Biochemist: The target is a phosphohistidine phosphatase from Marinagarivorans, or possibly one domain of it: MELFLLRHGHANAYAQSDAQRELSDRGREEVRSTIIAAQAALASLDAVWVSPYLRAQQTWHEASALLQDGNPVVTTDPTIAPDGQVASVITQLERSGASRLLLVTHQPFVGDLLETLCGCESGRYFMGTANLACISLPLVASGLGELQWLKQPNL

The starting design is a minibinder of 68 residues: MRRRFERFSQEEQQELVERALRNTGRPQGGSKRAAERRVAEFRRRAAAAPDEEAFVDLAVEVLELLNR

Backbone model:
């Protein structure tokens, strides 16, 4: 599996609830910058899983506008929310049968998933807003991930 | 997992399980010594496997337990 992890773009500080916080204008620019740099890598996605949080949905909206050549199955997945359980999501990844999968998600979950899959020490990688990681997995299992690259927005 | 794992050679299967055992627990500050003890235990159990099917059963069980 080629697994892509995208943290949502920068979001506004205020909303009726955390789940309703929207991308800022800067957050939209961050996402477009990252996705432009990664268009070739993201051209042939089988599936996209997106957190139900508005900022993650908006992040996918910005990204998808730049990825028009693909036809992935897009699913809203509440299990990849900020407090997502890594072991449960690894099980879902393994069962998915996907070859090229993008997750649009949040810290701290995205960092915890990266660390668990790749077997790196806690805090080794920090995913800023609109950061995109590519992990190669010969099998979907803890400790078998290899981080291929980590892209940041260039504003 | 099992169908994907069976496509690897037995050497690759052995290496994949050992790599997973070394890397699991690193985010929680797991020691290299503890990881090498887990690898040594797997090697002993793998060497005692009577056939290829028994080796694959053991290996898949280990990988699944590491995901929990």
């Amino acid at each position: 599996m080629e697994l892509f992890l995208l943290r949502h773009g920068h979001a506004n500080a205020y909303a009726q609830s955390d789940a309703q916080r929207e991308l800022s204008d800067r957050g939209r620019e961050e996402v477009r910058s990252t996705i432009i740099a990664a268009q070739a890598a993201l051209a042939s996605l089988d599936a996209v899983w997106v957190s139900p949080y508005l900022r993650a949905q908006q992040t996918w909206h910005e990204a998808s506008a730049l990825l028009q050549d693909g036809n992935p199955v897009v699913t809203t997945d509440p299990t990849i929310a900020p407090d997502g359980q890594v072991a449960s999501v690894i099980t879902q990844l393994e069962r998915s049968g996907a070859s090229r999968l993008l997750l649009v998600t949040h810290q701290p979950f995205v960092g915890d998933l990266l660390e668990t899959l790749c077997g790196c020490e806690s805090g080794r990688y920090f995913m800023g807003t609109a950061n995109l990681a590519c992990i190669s997995l010969p099998l979907v299992a803890s400790g078998l991930g290899e981080l291929q690259w980590l892209k940041q927005p260039n504003l | 997992m099992r169908r994907r794992f069976e496509r690897f050679s037995q050497e690759e299967q052995q290496e994949l399980v050992e790599r997973a055992l070394r890397n699991t627990g690193r985010p929680q500050g797991g020691s290299k010594r503890a990881a090498e003890r887990r690898v040594a235990e797997f090697r002993r159990r793998a060497a005692a496997a009577p056939d290829e099917e028994a080796f694959v059963d053991l290996a898949v069980e280990v990988l699944e337990l590491l995901n929990r």

Where do they meet?

Structural biologist: Mostly along the target's loop from P138 to L144. Binder F5, F8, L16, R19 and A20 cover its nonpolar P138, L139 and L144, while binder N23, L66 and N67 hydrogen-bond to target G143 or S142. At the edges, binder M1 meets target E94, and binder R26 and P27 meet target G119 and E115. All structures and outcomes here are computed, with no experiment behind them.

Biochemist: The starting design is our reference, and every replacement is in the binder. What comes of R to E at position 19 with N to Q at position 67?

Structural biologist: The pair ranks far worse, and the calculation cannot place the binder reliably. In the reference, R19 lies against target L144, while N67 touches target I90 and A141 and hydrogen-bonds to the S142 backbone. Reversing the charge or lengthening the amide could each upset the fit.

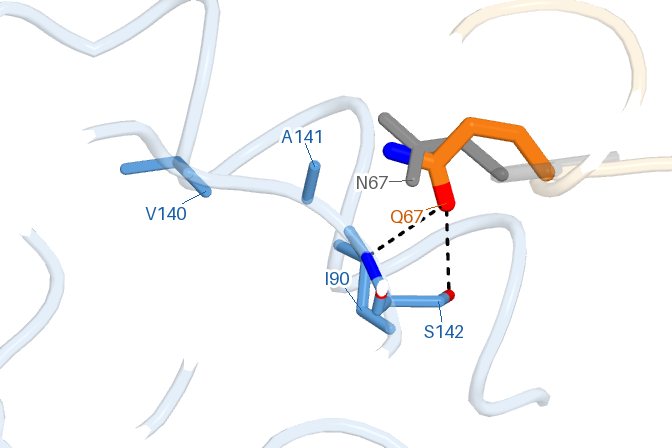
N to Q at position 67 near target I90, A141 and S142, with the old side chain gray, the new one orange and target residues blue. In every panel, a dashed line is a polar contact in that particular model; the text follows the consensus of the predictions, so the two can differ.

Biochemist: How about F to Y at position 8 with R to Y at position 68?

Structural biologist: That is strongly disfavored, with no dependable docking. F8 rests on target P138 and L139, whereas R68 only grazes target A87. A hydroxyl may be unwelcome on that nonpolar patch, but the two replacements cannot be separated.

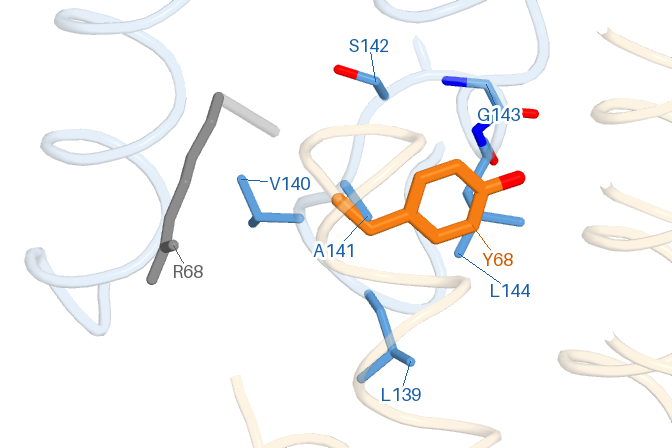
R to Y at position 68, overlaid on the reference pose, with target L139 to L144.

Biochemist: And R to A at position 4 with N to G at position 23?

Structural biologist: It ranks far worse, and the pose becomes uncertain. R4 hardly reaches target L139, but N23 hydrogen-bonds to the target's G143 backbone. Glycine has no side chain for that bond and tends to loosen helices, so I suspect it more, without proof.

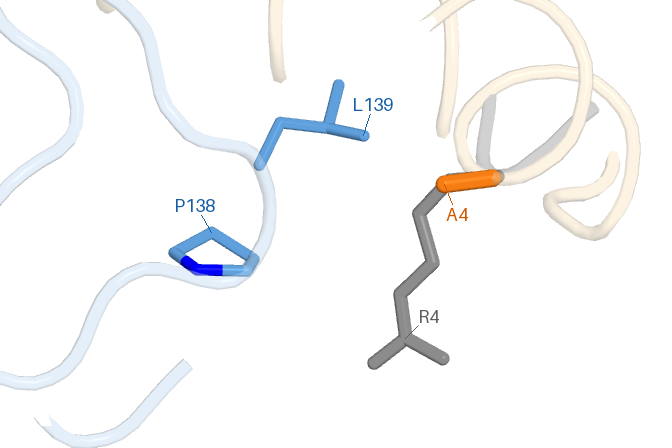
R to A at position 4, overlaid on the reference pose, near target P138 and L139.

Biochemist: What does N to R at position 23 do alone?

Structural biologist: The calculation heavily disfavors it and finds no convincing placement. Asparagine sits close against target G143, and arginine, though able to donate hydrogen bonds, is probably too long for the same geometry.

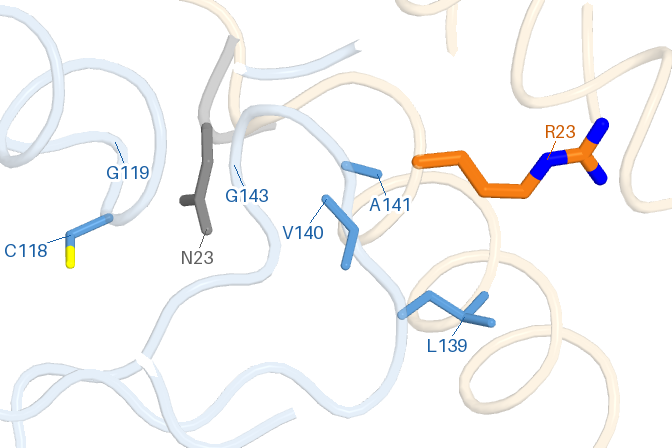
N to R at position 23, overlaid on the reference pose, near target C118, G119 and G143.

Biochemist: What about M to Y at position 1?

Structural biologist: Far worse in the ranking, again without a trustworthy pose. M1 touches target E94 and hydrogen-bonds to it through its own backbone. Tyrosine could in principle keep that bond, so perhaps the rigid ring fits badly, but the contacts don't explain so large a drop.

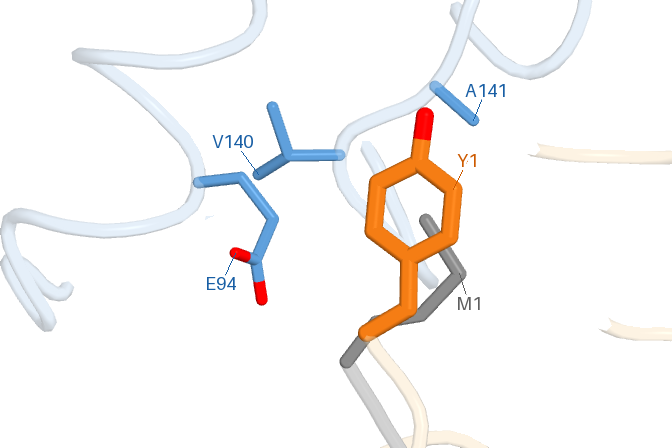
M to Y at position 1 near target E94, V140 and A141.

Biochemist: How does P to R at position 27 fare with A to G at position 59?

Structural biologist: This pair is favored and becomes the reference. Proline simply touches target E115, whereas arginine forms a salt bridge with it and also reaches target T116. Binder T24 gains contact with target S142, and binder R26 slips away from target G119. Position 59, in the fourth helix, has no steady contact either way. The charge pairing is an appealing explanation, but neither replacement is isolated.

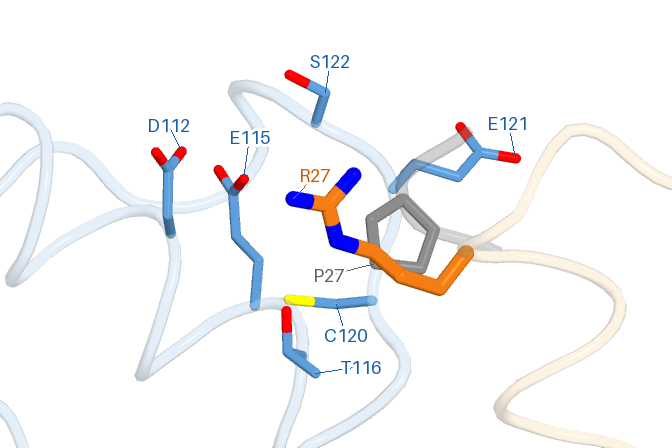
P to R at position 27 near target D112, E115 and T116.

Biochemist: From there, what of N to S at position 23 with R to F at position 27?

Structural biologist: That ranks worse. Serine keeps the hydrogen bond to target G143, and phenylalanine still touches target E115 and T116 but cannot form the salt bridge. The cost might come from a ring beside an acid, or from a looser fit at position 23.

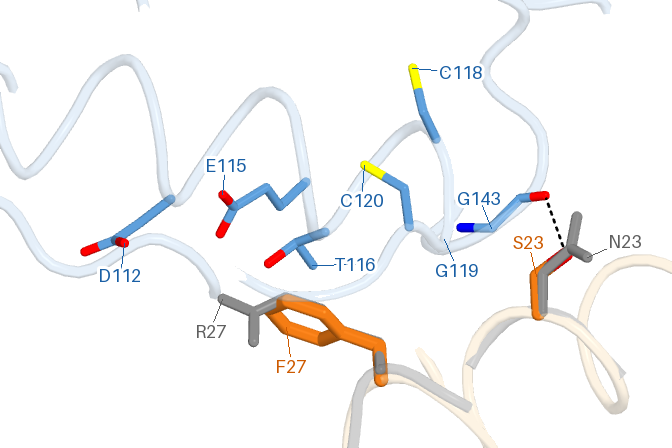
N to S at position 23 and R to F at position 27, with target E115, T116 and G143.

Biochemist: And R to L at position 27 by itself?

Structural biologist: The ranking is essentially unchanged, so arginine stays. Leucine gives up the salt bridge, keeps contact with target E115 and T116, and adds target G119. The salt bridge therefore looks dispensable here, perhaps because extra packing makes up for it.

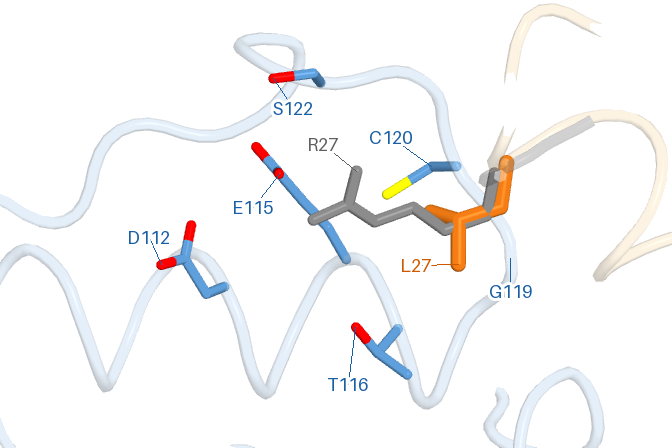
R to L at position 27 near target E115, T116 and G119.

Biochemist: What happens with L to E at position 16?

Structural biologist: It is sharply disfavored, leaving no reliable pose. L16, in the second helix, nestles against target P138 and L144. Glutamate would bring a charge onto that greasy surface, probably shedding water with no partner to compensate.

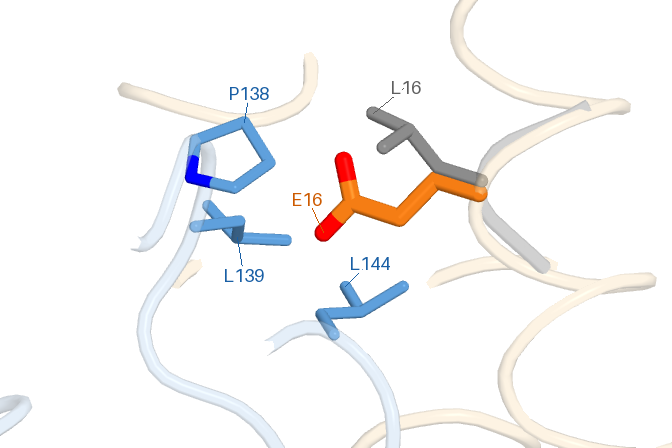
L to E at position 16, overlaid on the reference pose, near target P138, L139 and L144.

Biochemist: How about L to R at position 66 with N to D at position 67?

Structural biologist: The result ranks worse. Where L66 only brushes target S142, arginine contacts it and hydrogen-bonds to the target's A87 backbone. But D67 has no steady contact, whereas N67 touches target I90 and A141 and bonds to both the backbone and side chain of S142. Aspartate lacks the amide's donor group, and that loss plausibly outweighs the arginine's gains.

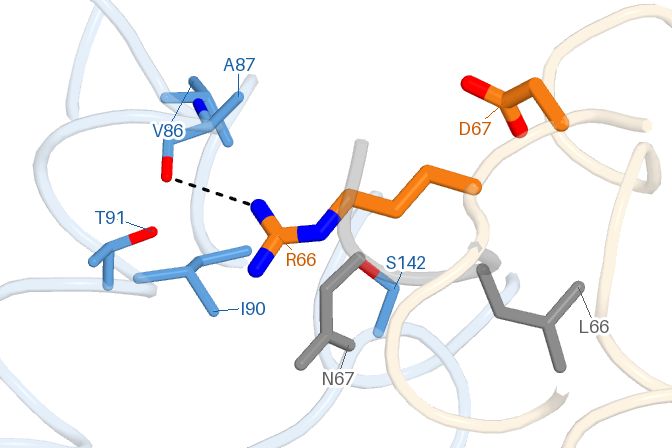
L to R at position 66 and N to D at position 67, with the old binder overlaid on the new pose, near target A87, I90 and S142.

Biochemist: And R to H at position 27 with L to H at position 66?

Structural biologist: The calculation disfavors them. H27 trades the salt bridge with target E115 for hydrogen bonds to target T116 and the C120 backbone, and the backbone of H66 bonds to target S142. Meanwhile, binder T24 loses contact with S142, and binder N67 loses one of its bonds there. New hydrogen bonds need not be a net gain when others give way.

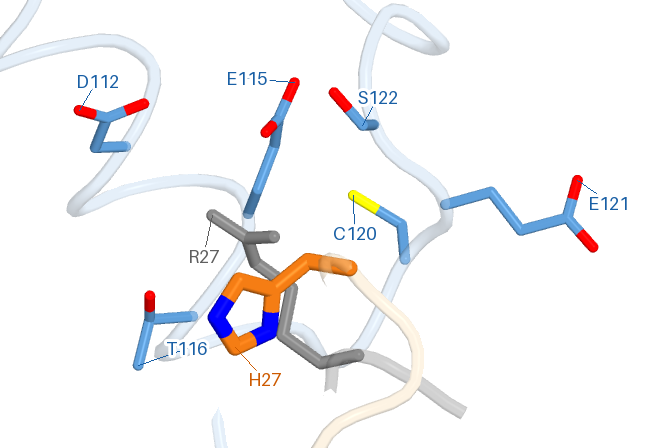
R to H at position 27 near target E115, T116 and C120.

Biochemist: What does R to L at position 68 do?

Structural biologist: It ranks about level, and the reference stands. Either side chain merely skims target A87, although binder N67 loses its contact with target A141. This terminal residue seems to contribute little.

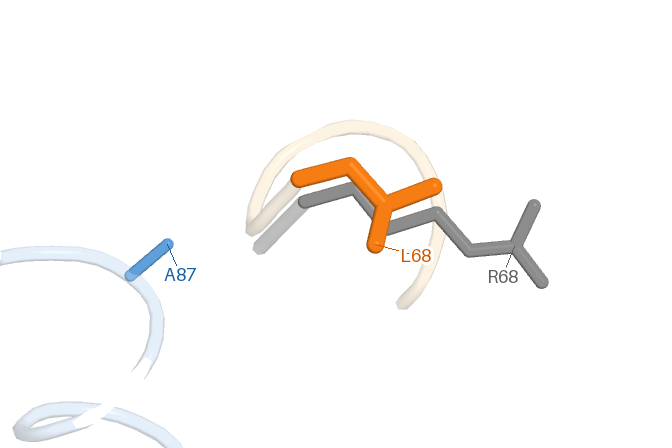
R to L at position 68 beside target A87.

Biochemist: What about F to S at position 5 with R to F at position 27?

Structural biologist: Much worse in the ranking. Serine loses the ring's contact with target L139, and binder M1 lets go of target E94, although binder R4 and L16 now reach L139. F27 leaves target E115 and T116 for G119 and C120. The earlier pair containing F27 falls less far, which suggests that losing F5 matters, though its partner replacement differs.

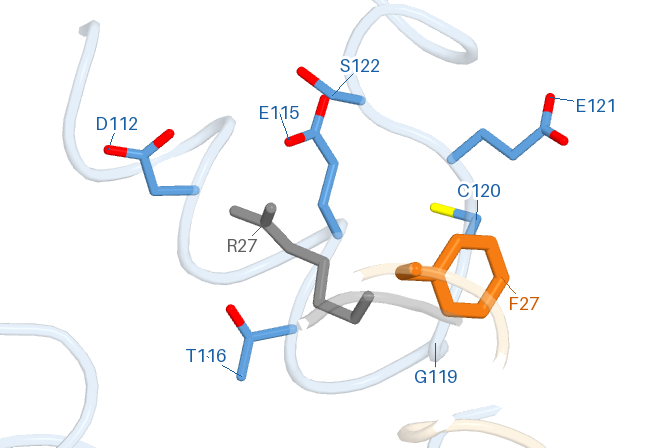
R to F at position 27 near target E115, G119 and C120.

Biochemist: And F to L at position 8 with L to M at position 63?

Structural biologist: They are strongly disfavored. F8 lies against target P138, but leucine only grazes L139. In the fourth helix, L63 lightly touches target L139, A141 and L144, and methionine makes firmer contact with L139. Aromatic rings stack well on proline, so that loss is a plausible cause, though M63 may share the blame.

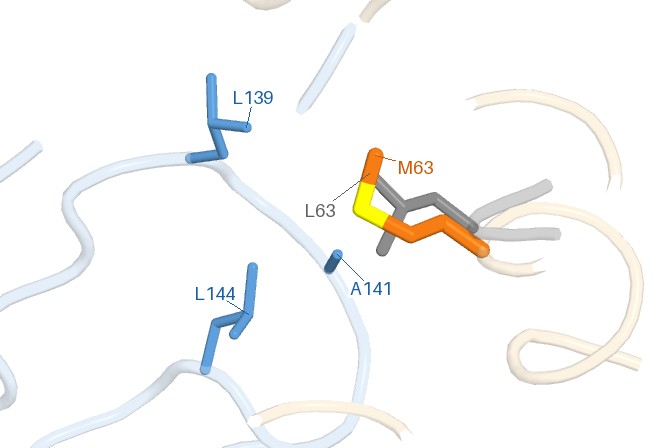
L to M at position 63 near target L139, A141 and L144.

Biochemist: How does N to I at position 23 do with R to K at position 26?

Structural biologist: That combination ranks far worse. Isoleucine touches target G119 and G143, but its side chain cannot hydrogen-bond to the G143 backbone. Lysine loses the faint contact R26 has with G119. Since the serine variant keeps the bond and falls less far, a small polar residue seems to suit position 23.

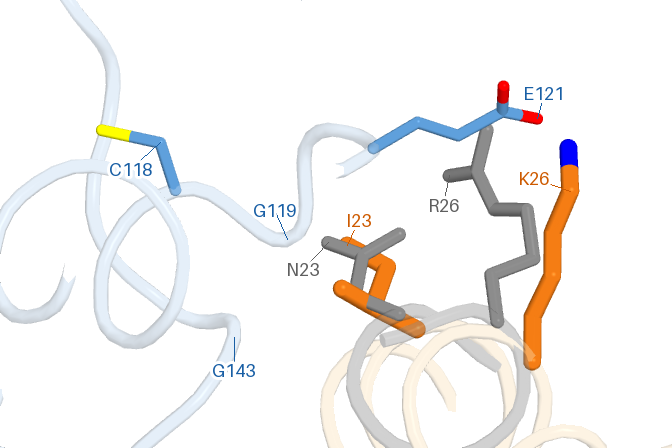
N to I at position 23 and R to K at position 26, with target G119 and G143.

Biochemist: What comes of T to S at position 24?

Structural biologist: It ranks better and is carried forward as the reference. Threonine touches target S142, while serine has no steady contact at all. The gains are nearby: binder R26 settles against target G119, and binder R27 leaves target T116, pairs with both D112 and E115, and makes a backbone-to-backbone hydrogen bond with target C120. Removing a methyl group may let this binder loop sit more comfortably.

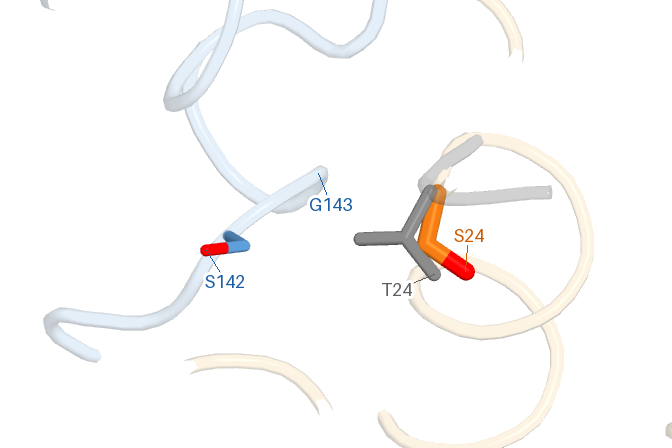
T to S at position 24 near target S142 and G143.

Biochemist: On that reference, what of R to L at position 27 with L to K at position 63?

Structural biologist: The calculation disfavors it heavily and settles on no credible pose. Leucine removes the salt bridges to target D112 and E115, and lysine puts a charge near nonpolar target L139, A141 and L144. The earlier tolerance of L27 points toward the lysine, but R27 has more contacts to lose now, so either could be responsible.

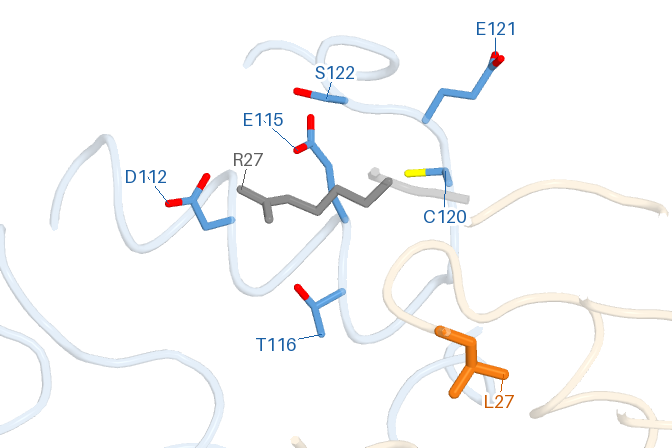
R to L at position 27, overlaid on the reference pose, near target D112, E115 and C120.

Biochemist: And S to I at position 24?

Structural biologist: That ranks worse. Isoleucine gains contact with target S142 and G143, and binder N23 and R27 reach target G119. However, R27 loses its salt bridge to target D112, and binder R26 leaves G119. Threonine and isoleucine are both branched near the backbone and both trail serine, so bulk here probably displaces the loop.

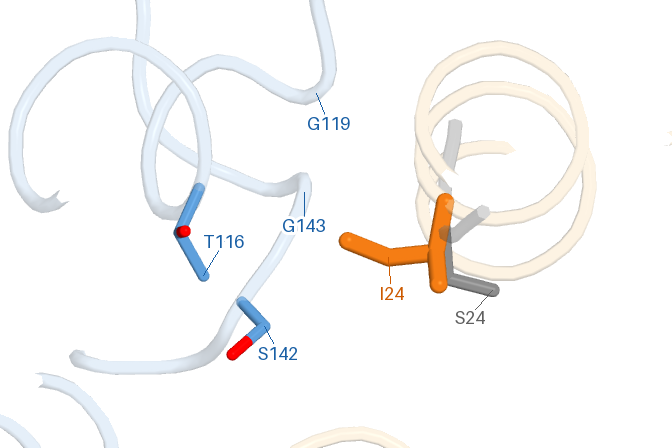
S to I at position 24 near target G119, S142 and G143.

Biochemist: Which design comes out best overall?

Structural biologist: The one with T to S at position 24, P to R at position 27 and A to G at position 59. It ranks better than the start and has a confidently predicted interface: MRRRFERFSQEEQQELVERALRNSGRRQGGSKRAAERRVAEFRRRAAAAPDEEAFVDLGVEVLELLNR

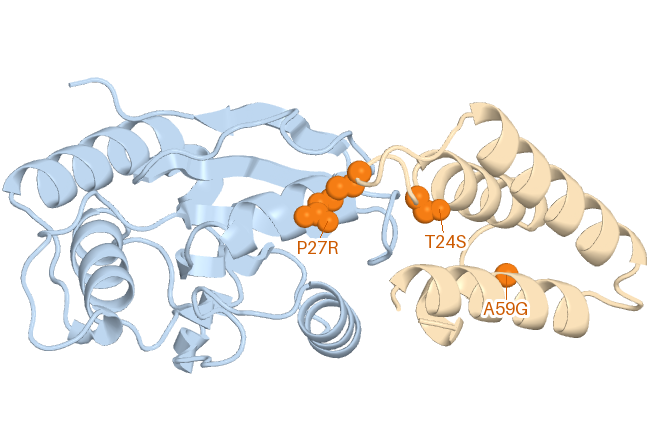
The final complex, with the target pale blue, the binder pale orange and side chains that differ from the start as orange spheres.

Biochemist: So what does this target want from a binder?

Structural biologist: The predictions favor nonpolar cover for target P138, L139 and L144: leucine at binder position 16, probably aromatic rings at 5 and 8, and support from A20 and the long side chain of R19. They favor short polar side chains against the same target loop, with asparagine at binder position 23 for G143 and at 67 for S142. At the edges, the best design has M1 and R4 at target E94, and R27 pairing with target D112 and E115, apparently helped by a small serine at 24. Leucine can stand in at 27 while 24 is threonine.

They disfavor glutamate at 16, arginine at 23, tyrosine at 1 and branched bulk at 24. Paired replacements also caution, less firmly, against shrinking the rings, altering N67 or putting a charge at 63. Extra contact helps little if it costs the neighboring residues their fit.